# Reading an antibody interface on Rpp29

A leucine sits on a loop of Rpp29, a ribonuclease P protein from Vulcanisaeta, with a threonine beside it and strands rich in hydrophobic side chains nearby. This is the site for the ranked series of antibody Fv variants that follows. Every structure and outcome here is computed, and none rests on a binding measurement.

Target sequence: MSKPLLFKFIETVNCRNKSLNGVSGIVIDETAKTVKVLTLTGSIKVIIKEDCWFYVNINNCTYLVNGRKLILKGGKGKFLNS

Starting design: VH: QVQLQESGPGLVKPSETLSLTCTVSGFLDIYDIYHWVRQAPGKGLEWLGVIFVDGFASYNTPFTSRLTISVDTSKNQFSLKLSSVTAADTAVYYCARIEDETLLHWGQGTLVTVSS VL: EIVLTQSPDFQSVTPKEKVTITCRASQSVSNQLHWYQQKPDQSPKLLIKHATTLQSGIPSRFSGSGSGTDFTLTINSLEAEDAATYYCQQNRATPTTFGQGTKLEIK

Predicted structure:
């Protein structure tokens, strides 16, 4: 399975569960609907993509993405814009 | 057992760049997270920044324009560079590694004095 | 930024007595508050993690309590070797911050 967010730095914002806002770290695993994030404090959090918006750092540029657009379809990854 | 050793020059002139290295014994795991913390003589602990082994770093706000933290995985080393130093940057500098969400492993620290 | 305020700044204490050090956060840090001991010319040493959990190898006379904004480190029977400076640290929010420290001396 493609894992397009693997090892990308992300930060959550505008989550359905407000306690998940501001989770920042690197993605250490990804499924179709989730990311596993190693946070700055060393905790590991599993975030459901559709529950949050994400800042995603790609090539030193930061993009704000609705997490629904990060869901993998057909086992393939899609990135915002190109 | 993880061991950390800070090294670098003990004296740096004002306006120059302070450059330090933290050498880590053993293997750098991608899940490891390293911090830099400093302590001015007689003062408390001040957090400088954090680095992931993949090279992504984040800095405390007062330092974002002067501080660079980097990693060389081939040498098991993390580096700190602080530009445009003044006497206020005189401190003992520590590197530390996260374990169980805390700064469990600390180097012994290295004193850097900023003086003419 | 979350400010941690410790009390007292210093305390001189008789051996065998109970010592209490407090840490107050400017906003809730939940249980993400940790305690460190630092002796002169040494690196900080983790004592208590997540407000209440004693780190492996730390004597049981040390304990931590609290959650949210008000936290306490307790030494239930002070020993001479406990003379040190104690720091609280929060890592709930970036930047992580430390309290100003509490220096503990033996009478």
């Amino acid at each position: 399975m493609s894992k397009p967010l693997l090892f990308k730095f992300i930060e959550t914002v505008n989550c359905r569960n407000k306690s998940l806002n501001g989770v920042s770290g690197i993605v250490i695993d990804e499924t179709a609907k989730t990311v596993k994030v190693l946070t700055l404090t060393g905790s590991i959090k599993v975030i459901i993509k559709e529950d949050c918006w994400f800042y995603v750092n790609i090539n030193n540029c930061t993009y704000l993405v609705n997490g629904r657009k990060l869901i993998l379809k057909g086992g393939k990854g899609k990135f915002l814009n190109s | 057992q993880v061991q950390l050793q800070e090294s670098g020059p003990g004296l740096v002139k004002p306006s120059e760049t302070l450059s330090l290295t933290c050498t880590v014994s053993g293997f750098l795991d991608i899940y490891d997270i390293y911090h830099w913390v400093r302590q001015a003589p007689g003062k408390g602990l001040e957090w400088l920044g954090v680095i992931f082994v993949d090279g992504f770093a984040s800095y405390n706000t007062p330092f974002t324009s002067r501080l660079t933290i980097s990693v060389d995985t081939s040498k098991n080393q993390f580096s700190l560079k602080l530009s445009s130093v003044t006497a206020a940057d005189t401190a003992v500098y520590y590197c530390a590694r996260i374990e169980d969400e805390t700064l469990l492993h600390w180097g012994q620290g290295t004193l850097v004095t900023v003086s003419s | 930024e979350i400010v941690l305020t410790q009390s007292p700044d210093f305390q001189s204490v008789t051996p065998k007595e109970k010592v209490t050090i407090t840490c107050r956060a400017s906003q809730s840090v939940s249980n993400q508050l940790h305690w460190y001991q630092q002796k002169p010319d040494q690196s900080p040493k983790l004592l208590i993690k997540h407000a209440t959990t004693l780190q492996s190898g730390i004597p049981s006379r040390f304990s931590g309590s609290g959650s949210g904004t008000d936290f306490t480190l307790t030494i239930n029977s002070l020993e001479a070797e406990d003379a040190a400076t104690y720091y609280c640290q929060q890592n709930r929010a970036t930047p992580t911050t430390f309290g100003q420290g509490t220096k503990l001396e033996i009478k």

Binder residues are marked HC for the heavy chain or LC for the light chain, and unmarked residues belong to the target. Numbering is sequential along each chain. Each step edits the incumbent, the best design so far.

## The loop threonine and CDR-H2

HC Ile98 and LC Asn91 both rest against the target's Thr41. Are HC Ile98 to Thr and LC Asn91 to Asp together a predicted gain, loss, or wash? A loss, so neither is kept. The variant cannot be placed reliably on the target, which leaves the cause open.

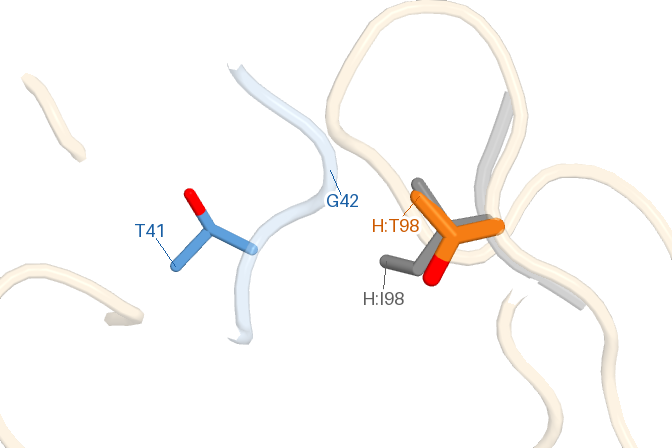
HC Ile98 to Thr near Thr41 and Gly42, with the old side chain gray, the new one orange and target residues blue. The close-ups each come from a single predicted structure, whose polar contacts are dashed; a bond that most other predictions lack is treated as absent in the text.

HC Ser58 has no consistent contact with the target. How is predicted binding affected by HC Ser58 to Val? Positively, and the variant becomes the incumbent. The valine meets Phe9, as HC Phe52 now does too, so the benefit probably comes from covering that hydrophobic ring.

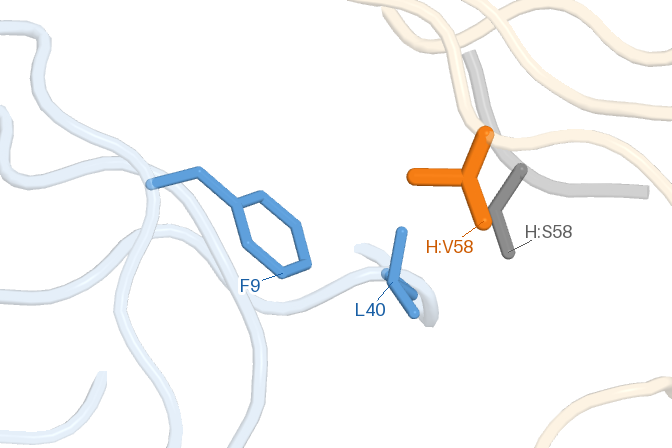
HC Ser58 to Val, with Phe9 and Leu40.

HC Phe52 lies across Phe9, Ile26, Leu38, Thr39 and Leu40, while HC Gly55 has no regular partner. If we introduce HC Phe52 to Ile and HC Gly55 to Lys, does predicted binding go down? No, it holds steady, and the incumbent stays. The isoleucine reaches only Ile26 and Leu40, but the lysine leans on Ile26 and other HC residues pick up Leu38 and Leu40. These additions may offset the missing ring.

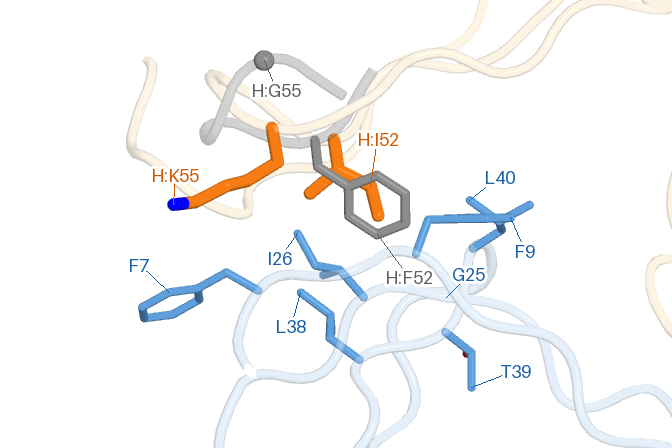
HC Phe52 to Ile and HC Gly55 to Lys, with Phe9, Ile26, Leu38 and Leu40.

HC Phe52 therefore keeps its broad footprint, and HC Glu101 touches Ser43. Is the variant with HC Phe52 to Asn and HC Glu101 to Asp predicted to be a stronger binder? No, it is a far weaker one and is dropped. No dependable pose emerges. A small polar amide seems ill suited to a hydrophobic patch, but either edit could be responsible.

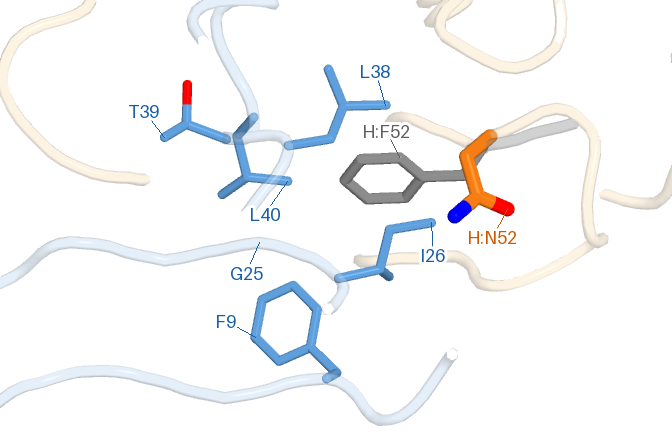
HC Phe52 to Asn, overlaid on the earlier pose, with Phe9, Ile26, Leu38 and Leu40.

## Around Leu38

HC Asp32, in CDR-H1, makes no lasting contact. Is HC Asp32 to Lys a computed gain, loss, or wash? A gain, and it is carried forward. The lysine only grazes Leu38, but HC Ile33 now meets Leu40 and HC Glu101 hydrogen bonds to Thr41. The charge reversal may act indirectly, by changing how neighbouring residues settle.

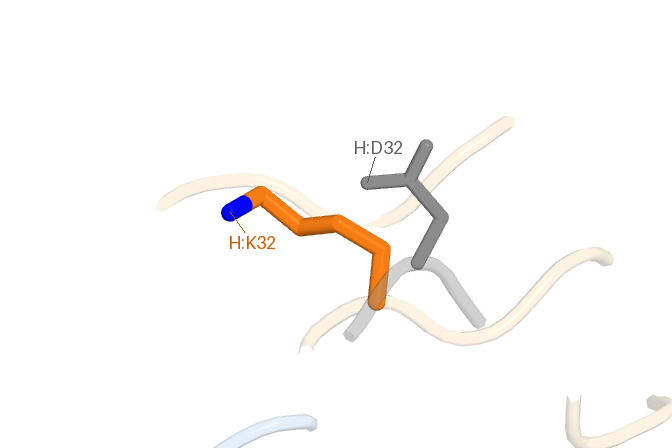
HC Asp32 to Lys, with no target residue near enough to be drawn.

HC Phe52 still spans Phe9, Ile26 and the stretch from Leu38 to Leu40. How is modelled binding affected by HC Phe52 to Ile alone? Very negatively, so the phenylalanine stays. The binder shifts, the isoleucine holds only Phe9 and Ile26, and HC Glu101 loses its bond to Thr41. New contacts elsewhere with Phe7 and Leu40 apparently cannot compensate. The earlier tolerance of isoleucine may have depended on HC Lys55, although that variant also lacked HC Lys32.

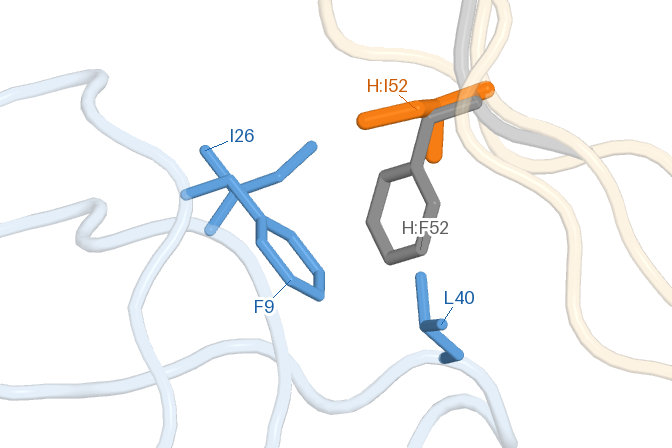
HC Phe52 to Ile, with the binders overlaid beside Phe9, Ile26 and Leu40.

## The light chain beside the loop

LC Thr94 just brushes Leu40. If we introduce LC Thr94 to Phe, does predicted binding go down? No, it holds steady, and the edit is not kept. The ring packs against Leu40 while HC Glu101 loses its hydrogen bond to Thr41, and the extra bulk seems to bring no net benefit.

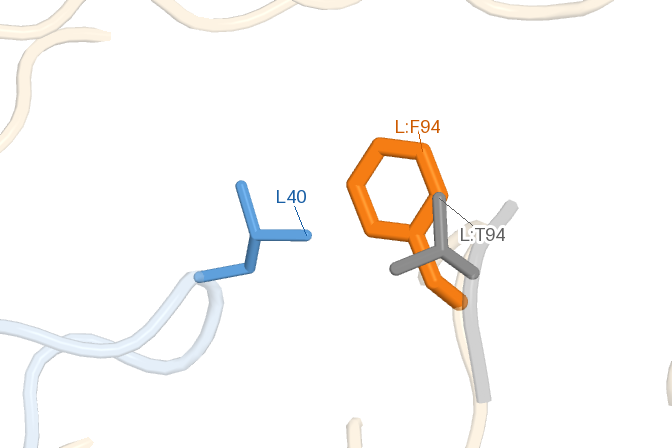
LC Thr94 to Phe, with Leu40.

LC Gln32 makes glancing contact with Thr41. Is the LC Gln32 to Asn variant expected to bind more strongly? No, it binds about as well, and the incumbent stands. The shorter amide falls out of contact, suggesting that this touch contributes little.

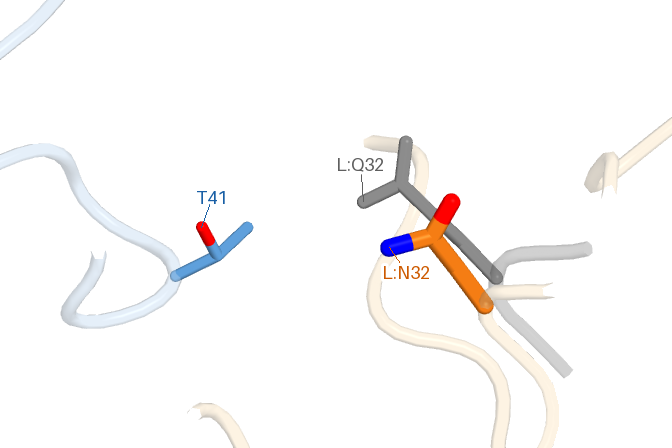
LC Gln32 to Asn, with Thr41.

## The hydrophobic face

HC Phe56 sits against Phe9, Ile26 and Asn57. Is HC Phe56 to Val a predicted gain, loss, or wash? A loss, so the ring remains. Valine keeps Phe9 and Ile26 but no longer reaches Asn57, and probably covers less of this surface.

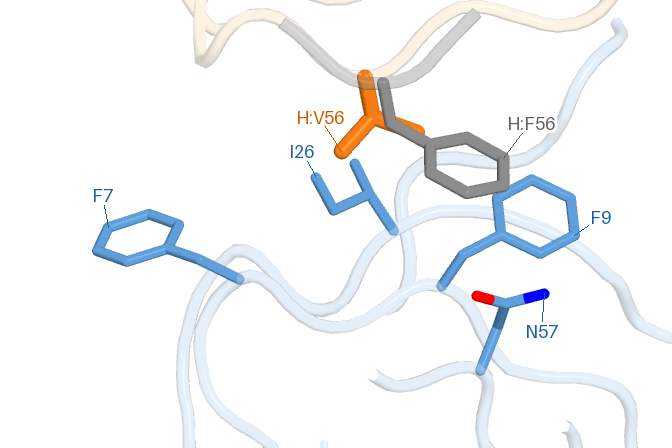
HC Phe56 to Val, with Phe7, Phe9, Ile26 and Asn57.

HC Ile33 nestles against Leu38 and Leu40. How does HC Ile33 to Gln affect computed binding? Very negatively, and it is rejected. There is no trustworthy pose to inspect, but an amide between leucines would plausibly shed its water without finding replacement hydrogen bonds.

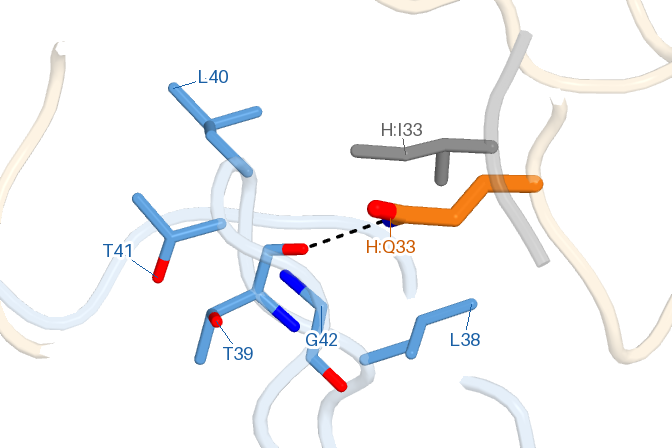
HC Ile33 to Gln, with the target stretch from Leu38 to Gly42.

## The hydroxyls of Thr41 and Ser43

HC Glu101 lies against Thr41 and Ser43 and hydrogen bonds to both. If we introduce HC Glu101 to Asp, does predicted binding go down? Yes, it drops sharply, so glutamate stays. Aspartate keeps the Thr41 bond but loses Ser43 altogether, and HC Phe52 comes off Thr39. Because the charge is unchanged, the likely problem is a side chain one carbon too short.

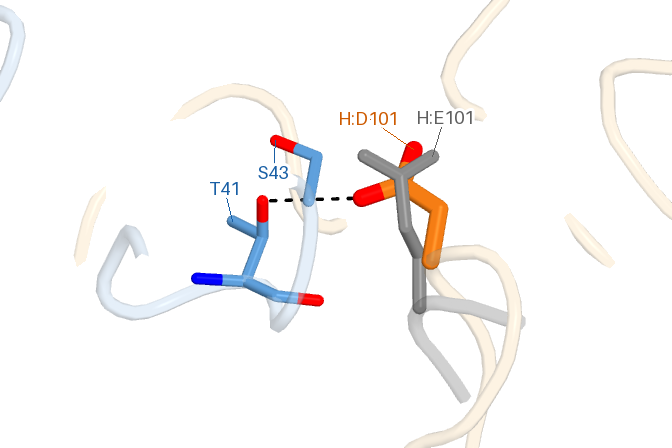
HC Glu101 to Asp, with Thr41 and Ser43.

HC Tyr31 rests on Ile28, while HC Glu101 still bridges Thr41 and Ser43. Is the variant with HC Tyr31 to Phe and HC Glu101 to Arg modelled as a stronger binder? No, it is weaker, and neither edit is kept. The phenylalanine adds Ile44, and the arginine touches Ser43 without the glutamate's hydrogen bonds. LC Asn91 gains a bond to the Thr41 backbone, while HC Phe52 loses Phe9. Arginine's bulk or charge may fit poorly, but the missing tyrosine hydroxyl could also matter.

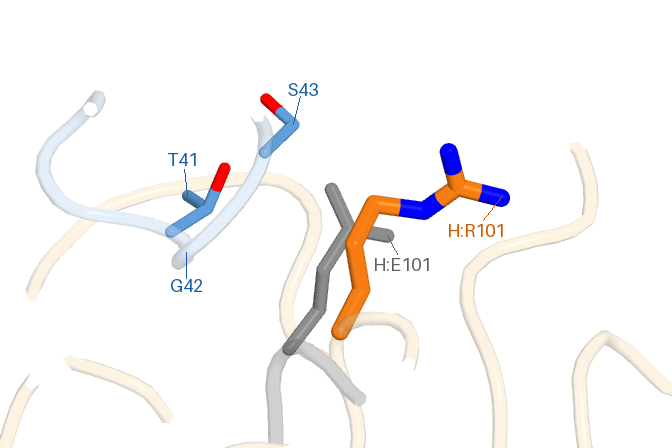
HC Glu101 to Arg, with Thr41, Gly42 and Ser43.

## The phenylalanine strand

HC Asp54 touches Ile26, and HC Phe56 covers Phe9, Ile26 and Asn57. Are HC Asp54 to Val and HC Phe56 to Tyr a predicted gain, loss, or wash? A large gain, and both join the incumbent. The valine reaches Phe7 as well as Ile26, while the tyrosine keeps the old ring's partners. Replacing a charge with a nonpolar group against hydrophobic surface is a plausible reason, though this step cannot separate the two edits.

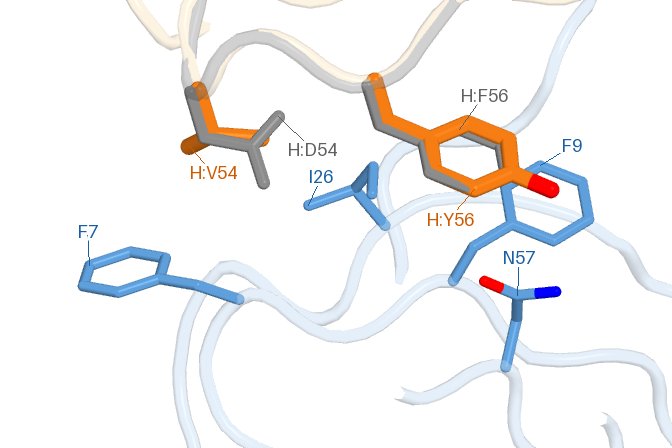
HC Asp54 to Val and HC Phe56 to Tyr, with Phe7, Phe9, Ile26 and Asn57.

## From Leu40 to Ser43

In this incumbent, LC Thr94 packs against Leu40. How is predicted binding affected by LC Thr94 to Pro? It isn't, really, and threonine stays. Proline loses Leu40, and HC Phe52 loses a contact with Gly25, so neither contact appears essential.

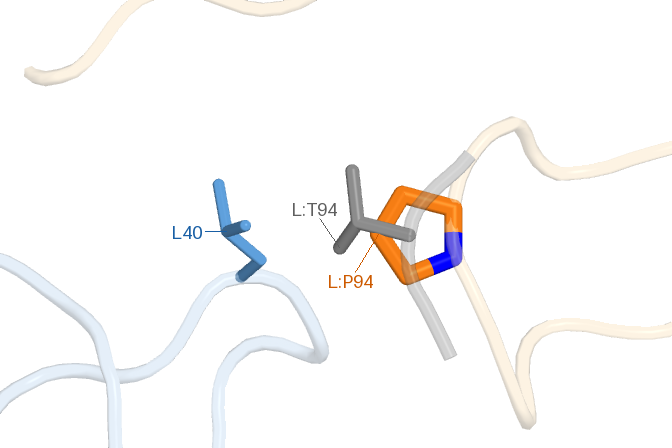
LC Thr94 to Pro, with Leu40.

HC Ile98 now only skims Thr41 and Gly42, and LC Thr94 remains on Leu40. If we introduce HC Ile98 to Asn and LC Thr94 to Ile, does computed binding go down? No, it goes up, and both are carried forward. The asparagine hydrogen bonds to the Gly42 backbone, and the isoleucine keeps Leu40. HC Tyr31 gains Ile44, HC Ile33 trades Leu40 for Thr41, and HC Phe52 releases Phe9 and Gly25. Exchanging a loose touch for a backbone bond may help, but neither edit is tested alone.

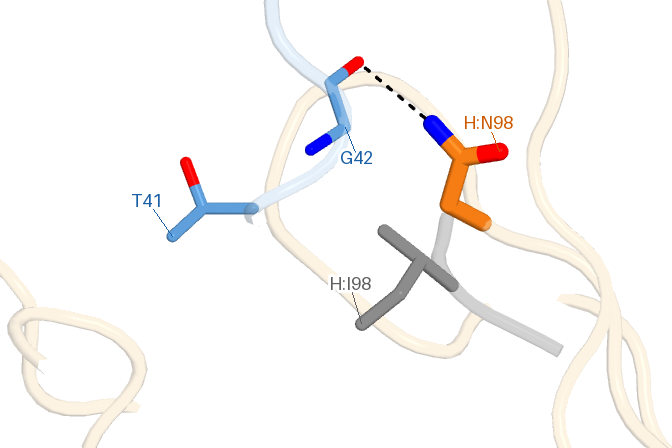
HC Ile98 to Asn, with Thr41 and Gly42.

HC Glu101 now bonds to Thr41 and rests on Ser43. Is the HC Glu101 to His variant predicted to be a stronger binder? No, it binds about as well, so glutamate is retained. Histidine keeps Ser43 without the Thr41 bond, the reverse of aspartate. This suggests that reaching Ser43 matters more than negative charge, although the incumbent has changed between those steps.

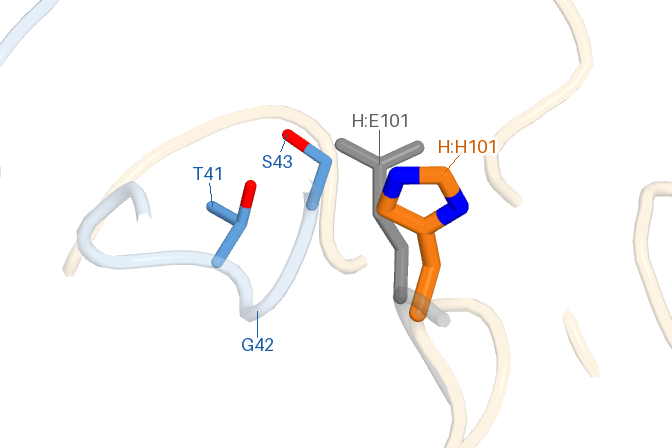
HC Glu101 to His, with Thr41, Gly42 and Ser43.

## The whole interface

The best design overall carries HC Asp32 to Lys, HC Asp54 to Val, HC Phe56 to Tyr, HC Ser58 to Val, HC Ile98 to Asn and LC Thr94 to Ile. It is predicted to bind far better than the start, and its interface is modelled with confidence.

Final design: VH: QVQLQESGPGLVKPSETLSLTCTVSGFLDIYKIYHWVRQAPGKGLEWLGVIFVVGYAVYNTPFTSRLTISVDTSKNQFSLKLSSVTAADTAVYYCARNEDETLLHWGQGTLVTVSS VL: EIVLTQSPDFQSVTPKEKVTITCRASQSVSNQLHWYQQKPDQSPKLLIKHATTLQSGIPSRFSGSGSGTDFTLTINSLEAEDAATYYCQQNRAIPTTFGQGTKLEIK

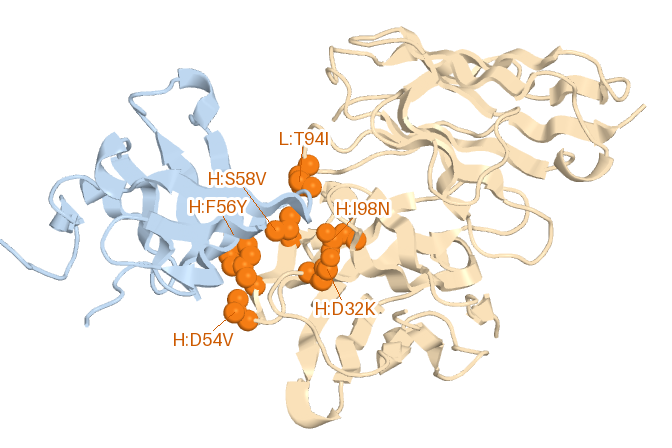
The final complex, with the target pale blue, the binder pale orange and side chains that differ from the start as orange spheres.

The predictions favor a binder that covers Phe7, Phe9, Ile26, Leu38 and Leu40 with hydrophobic side chains. That means aromatic rings at HC 52 and HC 56, isoleucine at HC 33, and valine at HC 58. Valine at HC 54 is favored together with tyrosine at HC 56. At the edge, HC Tyr31 covers Ile28 and Ile44, and lysine is preferred to aspartate at HC 32.

From Thr41 to Ser43, the predictions favor polar partners with enough reach: asparagines at HC 98 and LC 91 bonding to the target backbone, and glutamate or histidine at HC 101 touching Ser43. LC 94 accepts varied side chains, and LC 32 tolerates a shorter amide. The edits to avoid are removing the ring at HC 52 or HC 56 without compensation, putting a polar amide at HC 33, and shortening HC Glu101 to Asp.